# Fitting a minibinder to Death on curing protein

The binder covers a mostly helical surface of Death on curing protein from Carnobacteriaceae, where hydrophobic side chains lie among polar and charged ones.

Target sequence: MIHYLTEKELVAINYTLIKQISPTEDFGVKDPSALKAVVAQPRQNTFGAELYPTIYDKAAILFEMIINKHCFYNGNKRTAVMGLYVFLRKNKIQLVVSNKEIADYSVHVAVQKGKHRLTNEEIAKWIEINSQKIK

Starting binder, 92 residues: SMTEEEEKEEEKKKEKLWKKVFELMKEFEKLKKEAKKQGKDKNNEDLADLMFKLLIKLVMLLSGAFDDIEDAEEVVKEAYEVIKKIKEVLSQ

Structure prediction before any mutation:
């Protein structure tokens, strides 16, 4: 069974990050509709099939949407990074990259626009090759 | 529904969990301060990665991103394993 993040969990992640790392910044939801969409997207079905069939496909769309939908006032990239780690850990998967590498990758995802935008398949592959299953 | 005895036992478990989370928060701050005191907080990538891993565990516990108290206890155990490694690096 796949364990998903809830709206409340993402809000709490954002709150905790801001309080621990950037306590002078405002935490909280800037766009509640975007947050609802982010949480719902990994479970989407089209024509009776999951749009994001693997755990890495689900992780990728969660990560990308938190970065690009701007759900929060502050810390969207950091919340996406932390949300990715938490989602994978809830499903017994460990992301194994340096702090610098995942931070740089989150920026890379954020800055690609138009025809240069990373596909879900590209992001999912990156996550998969940098992950290990926990026994 | 739960009996009064079961409710008291569940509350004791929650109190013990929160005490452990609070101690992890104190340890995290202590380790950050020690790393800065040794001048390792900016120039040691292995230490920076370990501190980030500890922060992940703390965020999971503070955000409530676990299914039950037993899952949270496993995250606490993982956090202390990371702390052990951090202390090894700081003792070098």
């Amino acid at each position: 069974m796949i364990h998903y993040l809830t709206e409340k969990e993402l809000v709490a992640i954002n709150y905790t990050l801001i309080k621990q790392i950037s306590p002078t910044e405002d935490f909280g939801v800037k766009d509640p509709s975007a947050l609802k969409a982010v949480v719902a997207q990994p479970r989407q079905n089209t024509f009776g099939a999951e749009l994001y069939p693997t755990i890495y496909d689900k992780a990728a769309i969660l990560f990308e949407m938190i970065i690009n939908k701007h759900c929060f006032y502050n810390g969207n990239k950091r919340t996406a990074v932390m949300g990715l780690y938490v989602f994978l850990r809830k499903n017994k998967i460990q992301l194994v990259v340096s702090n610098k590498e995942i931070a740089d990758y989150s920026v890379h995802v954020a800055v690609q626009k138009g025809k240069h935008r990373l596909t879900n398949e590209e992001i999912a592959k990156w996550i998969e090759i940098n992950s290990q299953k926990i026994k | 529904s739960m009996t009064e005895e079961e409710e008291k036992e569940e509350e004791k478990k929650k109190e013990k969990l929160w005490k452990k989370v609070f101690e992890l928060m104190k340890e995290f701050e202590k380790l950050k301060k020690e790393a800065k005191k040794q001048g390792k907080d900016k120039n040691n990538e292995d230490l920076a990665d370990l501190m980030f891993k500890l922060l992940i565990k703390l965020v999971m516990l503070l955000s409530g991103a676990f299914d039950d108290i037993e899952d949270a206890e496993e995250v606490v155990k993982e956090a202390y394993e990371v702390i052990k490694k951090i202390k090894e690096v700081l003792s070098q």

The binder's second helix lies across target Ile13, Ile21, Met82 and Tyr85, with target Glu9, Gln20, Arg89 and Asn99 nearby. All structures here are computer models, and every effect on binding is predicted from them rather than measured.

Each trial makes two changes to the parent, the best binder so far, and only an improvement replaces it.

## Trial 1

Problem: Does Asp49Gln + Ile56Gly improve complementarity with the target?

Solution: No, predicted binding worsens greatly. In binder helix 2, Gln49 keeps the aspartate's contact with target Ser98 and its hydrogen bond to the target Asn99 backbone. Gly56, however, gives up nearly all of isoleucine's packing against target Met82 and Tyr85. Glycine is the likelier culprit, since it leaves a hollow and tends to destabilize helices.

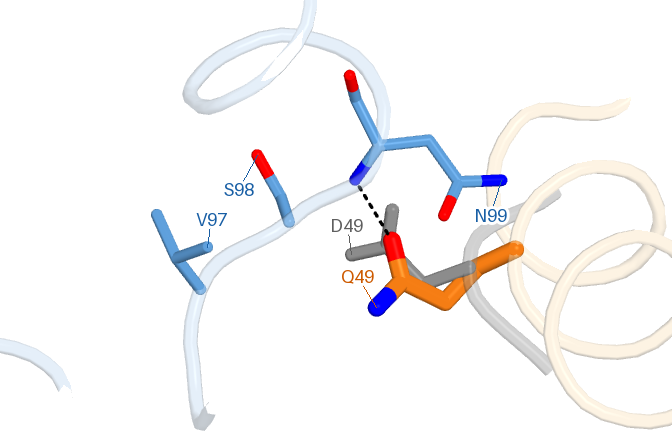
Asp49Gln beside target Ser98 and Asn99, with the old side chain gray, the new one orange and target residues blue. Throughout, dashed lines are the polar contacts of just the one model drawn; the text follows the consensus of the predictions, so the two can differ.

## Trial 2

Problem: Compared with the parent, does Lys57Glu + Val59Ala have improved binding?

Solution: No, predicted binding declines. Replacing Lys57 in binder helix 2 removes a positive charge near target Arg89, but the glutamate finds no lasting partner. Ala59 hardly reaches target Ile13, Thr16 and Met82, where valine nestles. That lost packing probably outweighs any relief from repulsion.

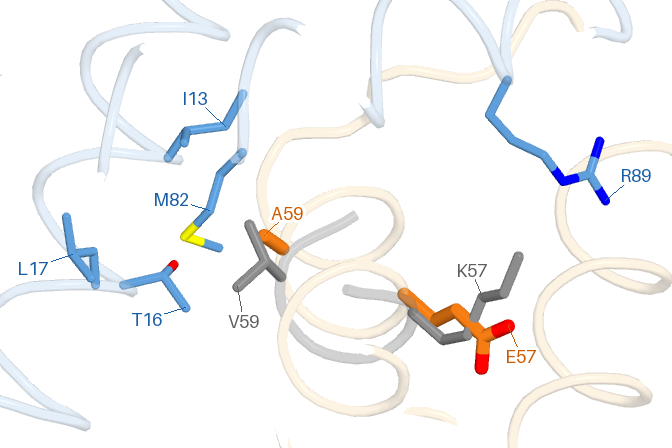
Val59Ala and Lys57Glu with target Ile13, Thr16, Met82 and Arg89.

## Trial 3

Problem: Does Lys32Tyr + Ala65Asn make this binder stickier?

Solution: No, it is predicted to be far less sticky. In binder helix 1, Tyr32 only grazes the target, much as lysine does. In the binder's loop, Ala65 rests against target Glu9, whereas asparagine merely brushes target Tyr4, Glu9 and Lys90. A larger, polar residue may sit poorly here.

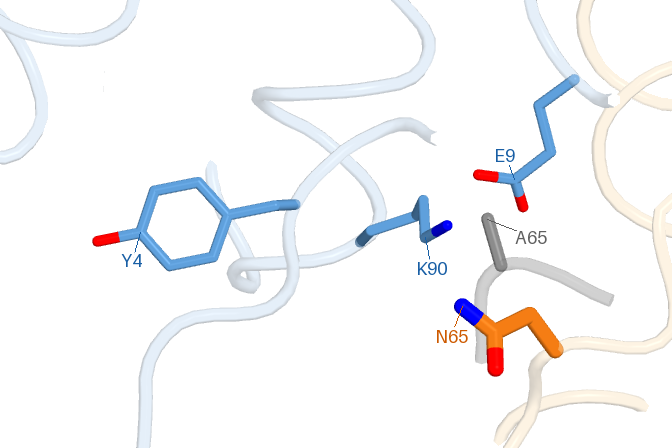
Ala65Asn near target Tyr4, Glu9 and Lys90, with the old binder laid onto the new pose.

## Trial 4

Problem: Would one anticipate Phe28Leu + Met60Lys to bind less well than the parent?

Solution: Yes, much weaker binding is predicted. The variant cannot be placed reliably on the target, so its contacts are unknown. In the parent, Phe28 skims target Gln20, while Met60 lies against target Val86 and Arg89. Lysine would bring a positive charge beside that arginine, a plausible source of trouble.

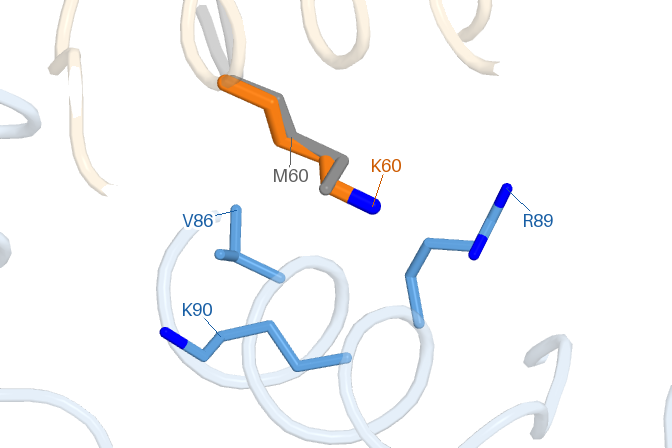
Met60Lys near target Val86, Arg89 and Lys90, with the variant laid onto the parent's pose.

## Trial 5

Problem: Does Glu29Gln + Glu45Lys improve the fit at the interface?

Solution: Yes, predicted binding improves, and this becomes the parent. In binder helix 1, Glu29 scarcely meets target Gln20, but Gln29 hydrogen-bonds to both its backbone and side chain. Unlike a carboxylate, an amide can donate hydrogen bonds. Binder Met25, Phe28 and Phe52 also gain packing against target Gln20, Ile21 and Ile102, respectively. Binder position 45 has no stable contact either way, so Gln29 seems the likelier contributor.

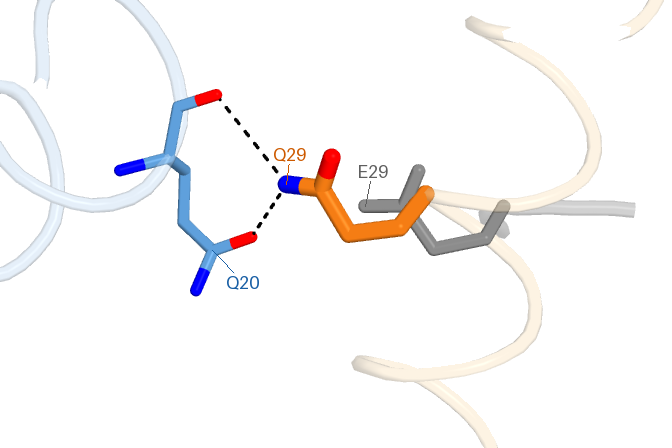
Glu29Gln beside target Gln20.

## Trial 6

Problem: Does the Phe28Gln + Asp71His version bind better than the parent?

Solution: No, predicted binding declines sharply. Binder residue 28 trades packing against target Ile21 for a hydrogen bond to target Gln20, which loses its contacts with binder Met25 and Gln29. In binder helix 3, His71 swaps a salt bridge to target Lys92 for a hydrogen bond to target Arg89. Either exchange could be costly.

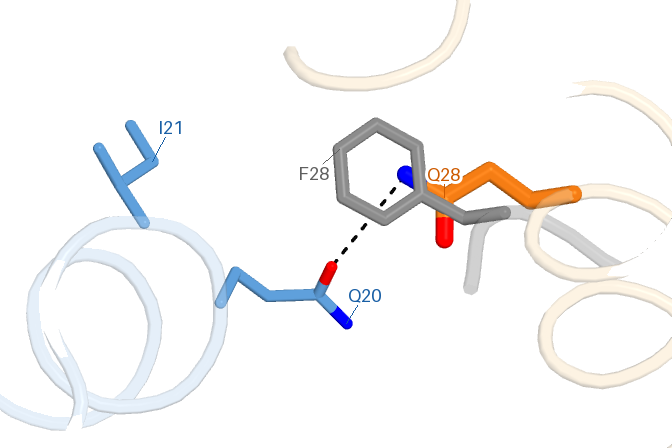
Phe28Gln with target Gln20 and Ile21.

## Trial 7

Problem: Is the binder stickier with Ile56Leu + Ala65Met?

Solution: No, it is modelled as less sticky. Binder Leu56 still covers target Met82 and Tyr85. Met65 loses alanine's packing against target Glu9 and Lys90 and its backbone hydrogen bond to that lysine, suggesting too much bulk for the loop. Several contacts from binder helix 1 also disappear.

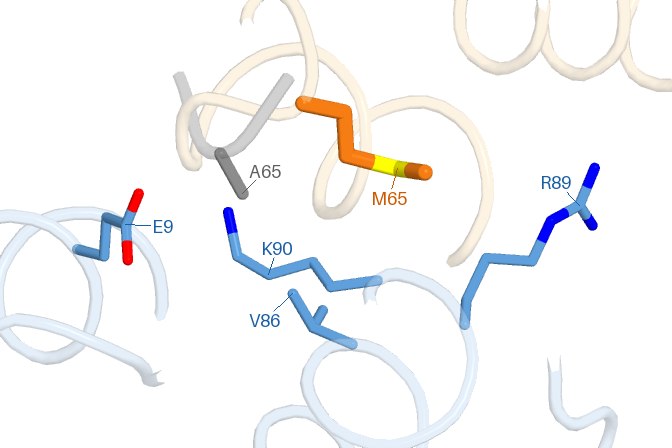
Ala65Met near target Glu9, Arg89 and Lys90.

## Trial 8

Problem: Should one expect weaker binding from Phe28Gln + Val75Trp?

Solution: Yes, far weaker binding is expected. Trp75 in binder helix 3 leans on target Arg89, which valine hardly reaches. But Gln28 gives up the contact with target Ile21, and binder Met25, Gln29 and Leu58 each lose an interaction with target Gln20. As in trial 6, removing the aromatic ring seems to loosen this patch.

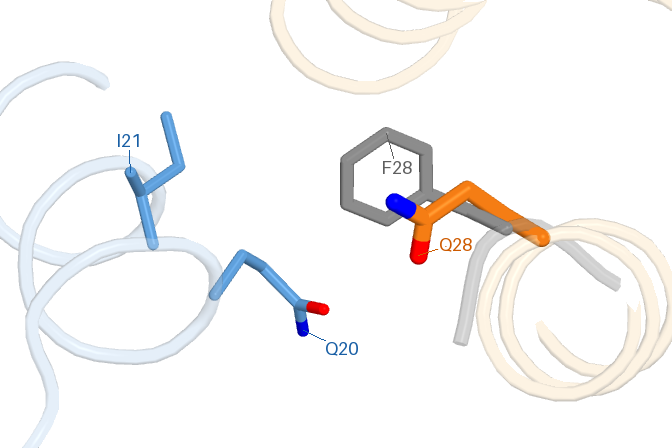
Phe28Gln beside target Gln20 and Ile21.

## Trial 9

Problem: Does Asp49Ala + Glu78Asp improve complementarity at the interface?

Solution: No, computed binding worsens greatly. Binder Ala49 has no side-chain group to hydrogen-bond with the target Asn99 backbone. In binder helix 3, the shorter Asp78 loses glutamate's salt bridge to target Arg89. Binder Asp71 picks up a bridge to that arginine, apparently too little compensation.

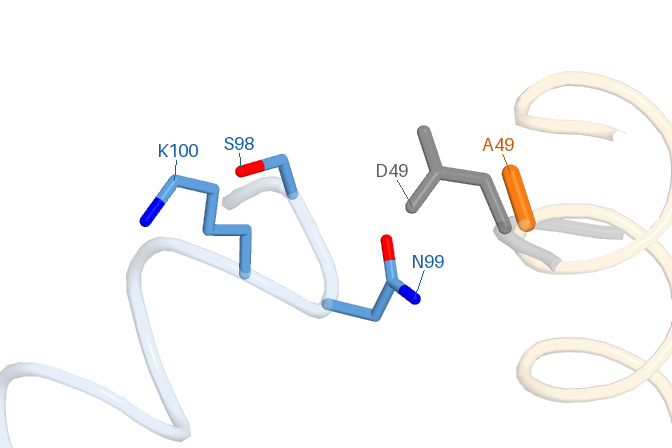
Asp49Ala near target Ser98, Asn99 and Lys100.

## Trial 10

Problem: Relative to the parent, is binding improved by Val59Ile + Glu74Tyr?

Solution: No, predicted binding falls steeply. Binder Ile59 keeps valine's contacts with target Ile13, Leu17 and Met82 and adds target Thr16, while position 74 in binder helix 3 still only grazes target Arg89. Binder Leu58 and Ser63 lose packing, perhaps through crowding, but the contacts do not fully explain so large a drop.

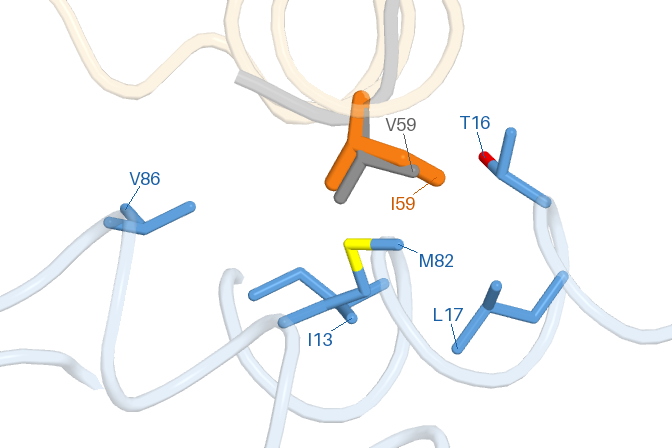
Val59Ile among target Ile13, Thr16, Leu17 and Met82.

## Trial 11

Problem: Does Gln29Ser + Met60Asp make the binder stickier to its target?

Solution: No, the prediction is much less sticky. Binder Asp60 forms a salt bridge with target Arg89 but lacks methionine's packing against target Tyr85. The short Ser29 bonds to the side chain of target Gln20 and misses its backbone, and binder Asp49 loses its bond to target Asn99. The new charge pair apparently cannot repay these losses.

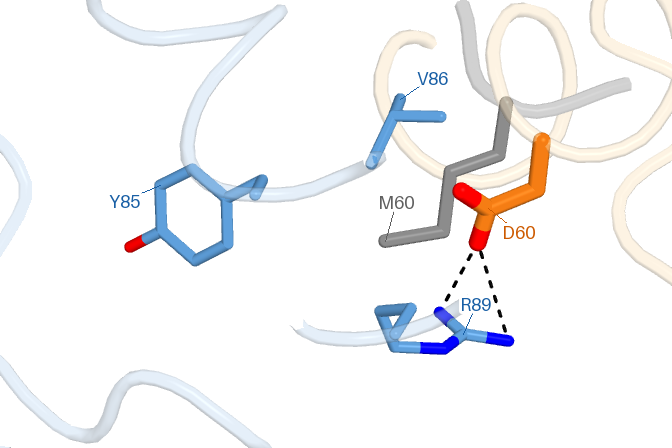
Met60Asp with target Tyr85, Val86 and Arg89.

## Trial 12

Problem: Would one anticipate Asp49Gln + Phe66Ile to bind less well than the parent?

Solution: No, better binding is predicted, and this becomes the parent. The longer binder Gln49 keeps the hydrogen bond to the target Asn99 backbone and adds packing against target Ser98 and Asn99. In the binder's loop, Ile66 retains phenylalanine's contact with target Arg89 and also reaches target Lys90. Either change may help, and the result strengthens the case against glycine in trial 1.

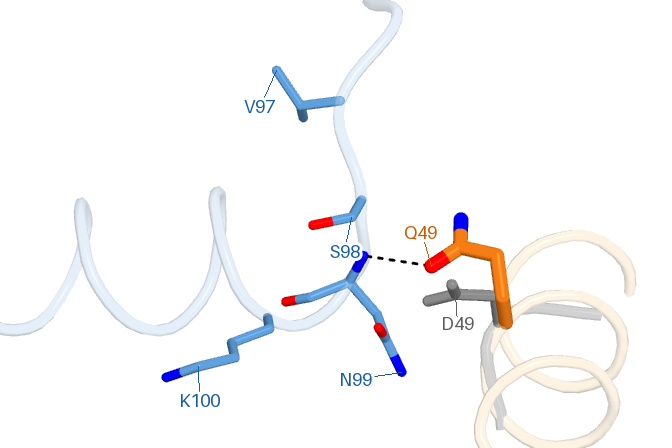
Asp49Gln beside target Val97, Ser98, Asn99 and Lys100.

## Trial 13

Problem: Does Ile56Thr + Tyr80Glu improve the fit to the target?

Solution: No, modelled binding worsens. Binder Thr56 still meets target Met82 and Tyr85, but a smaller, polar side chain probably suits them less well. Binder Gln29 and Leu58 each lose an interaction with target Gln20. Position 80 in binder helix 3 has no persistent target contact, so any effect there is presumably indirect.

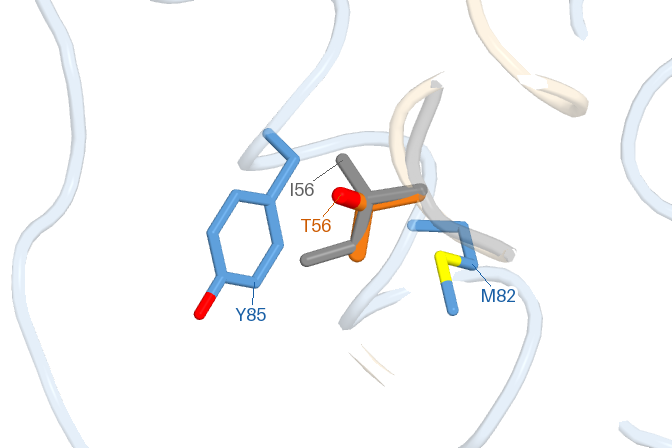
Ile56Thr with target Met82 and Tyr85.

## Trial 14

Problem: Compared with the parent, does Asp67Glu + Val75Ile have improved binding?

Solution: No, predicted binding is on a par, so the parent stays. Binder Ile75 settles against target Arg89 more fully than valine. In the binder's loop, Asp67 has no regular partner, while the longer glutamate approaches the like charge of target Glu9. The effects may cancel, or both may be small.

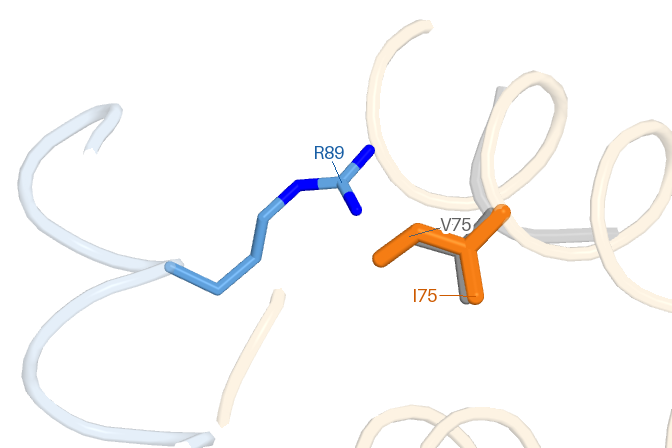
Val75Ile beside target Arg89.

## Trial 15

Problem: Does Leu17Ile + Leu62Ala make this binder stickier?

Solution: No, it is predicted to be about equally sticky, and neither change is kept. Binder residue 17, in helix 1, forms no lasting target contact either way. In binder helix 2, Ala62 gives up most of leucine's contact with target Thr16. That contact may be dispensable, or offset by new packing from binder Phe28 and Met60.

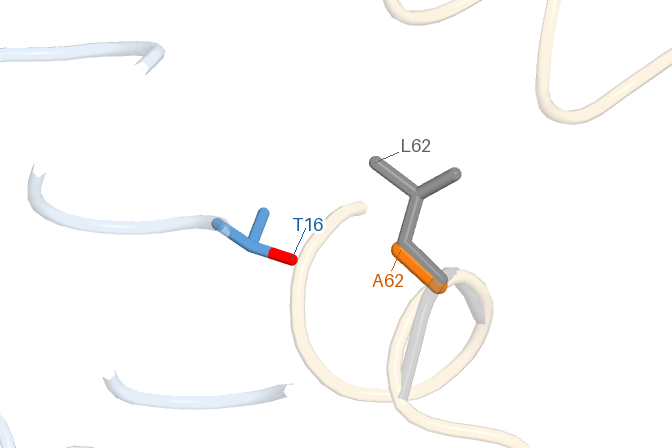
Leu62Ala beside target Thr16.

## Trial 16

Problem: Should one expect Phe28Ile + Leu55Arg to bind less well?

Solution: Yes, weaker binding is expected. Binder Ile28 loses hold of target Ile21, and binder Met25 and Gln29 let go of target Gln20. In binder helix 2, Arg55 keeps leucine's contacts with target Ile21 and Met82 but loses target Leu17. Both the missing ring and a charge on this hydrophobic patch could contribute.

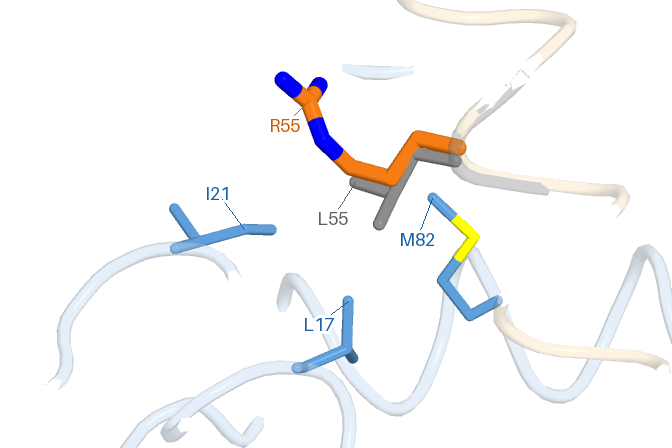
Leu55Arg among target Leu17, Ile21 and Met82.

## What this target wants from a binder

The best design comes from trial 12 and carries Glu29Gln + Glu45Lys + Asp49Gln + Phe66Ile. It is predicted to bind far better than the start, with a confidently modelled interface.

Final sequence: SMTEEEEKEEEKKKEKLWKKVFELMKEFQKLKKEAKKQGKDKNNKDLAQLMFKLLIKLVMLLSGAIDDIEDAEEVVKEAYEVIKKIKEVLSQ

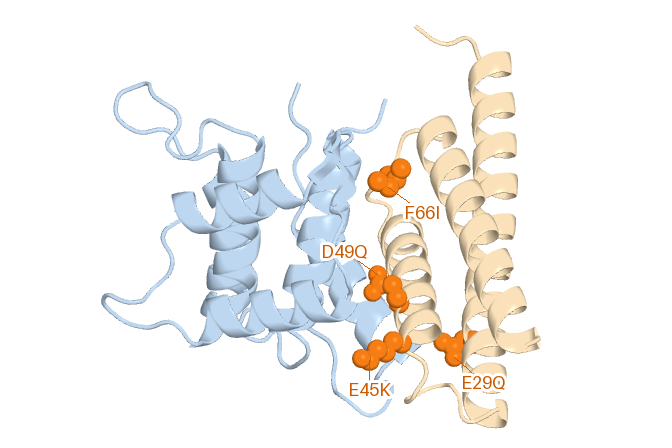
The final complex, with the target pale blue, the binder pale orange and side chains that differ from the start as orange spheres.

Because changes come in pairs, preferences at single positions are inferences. The predictions favor a hydrophobic face on binder helix 2, with Phe52, Leu55, Ile56, Val59 and Met60 covering target Ile13, Leu17, Ile21, Met82 and Tyr85. Shape seems to matter, since even the variants carrying binder Leu56 or Ile59 fare worse.

Around that core, they favor glutamines at binder positions 29 and 49, reaching the target backbone at Gln20 and Asn99, and an aromatic binder Phe28 against target Ile21. In the binder's loop, a small Ala65 and a hydrophobic Ile66 sit against target Lys90, while acidic binder Asp71 and Glu78 pair with target Lys92 and Arg89, respectively. Binder positions 17, 62 and 67 appear more forgiving.

The predictions argue against hollows or charges in the hydrophobic face, bulk at binder position 65, and shortening the side chains that reach polar partners. They favor new contacts that leave the existing packing and backbone hydrogen bonds in place.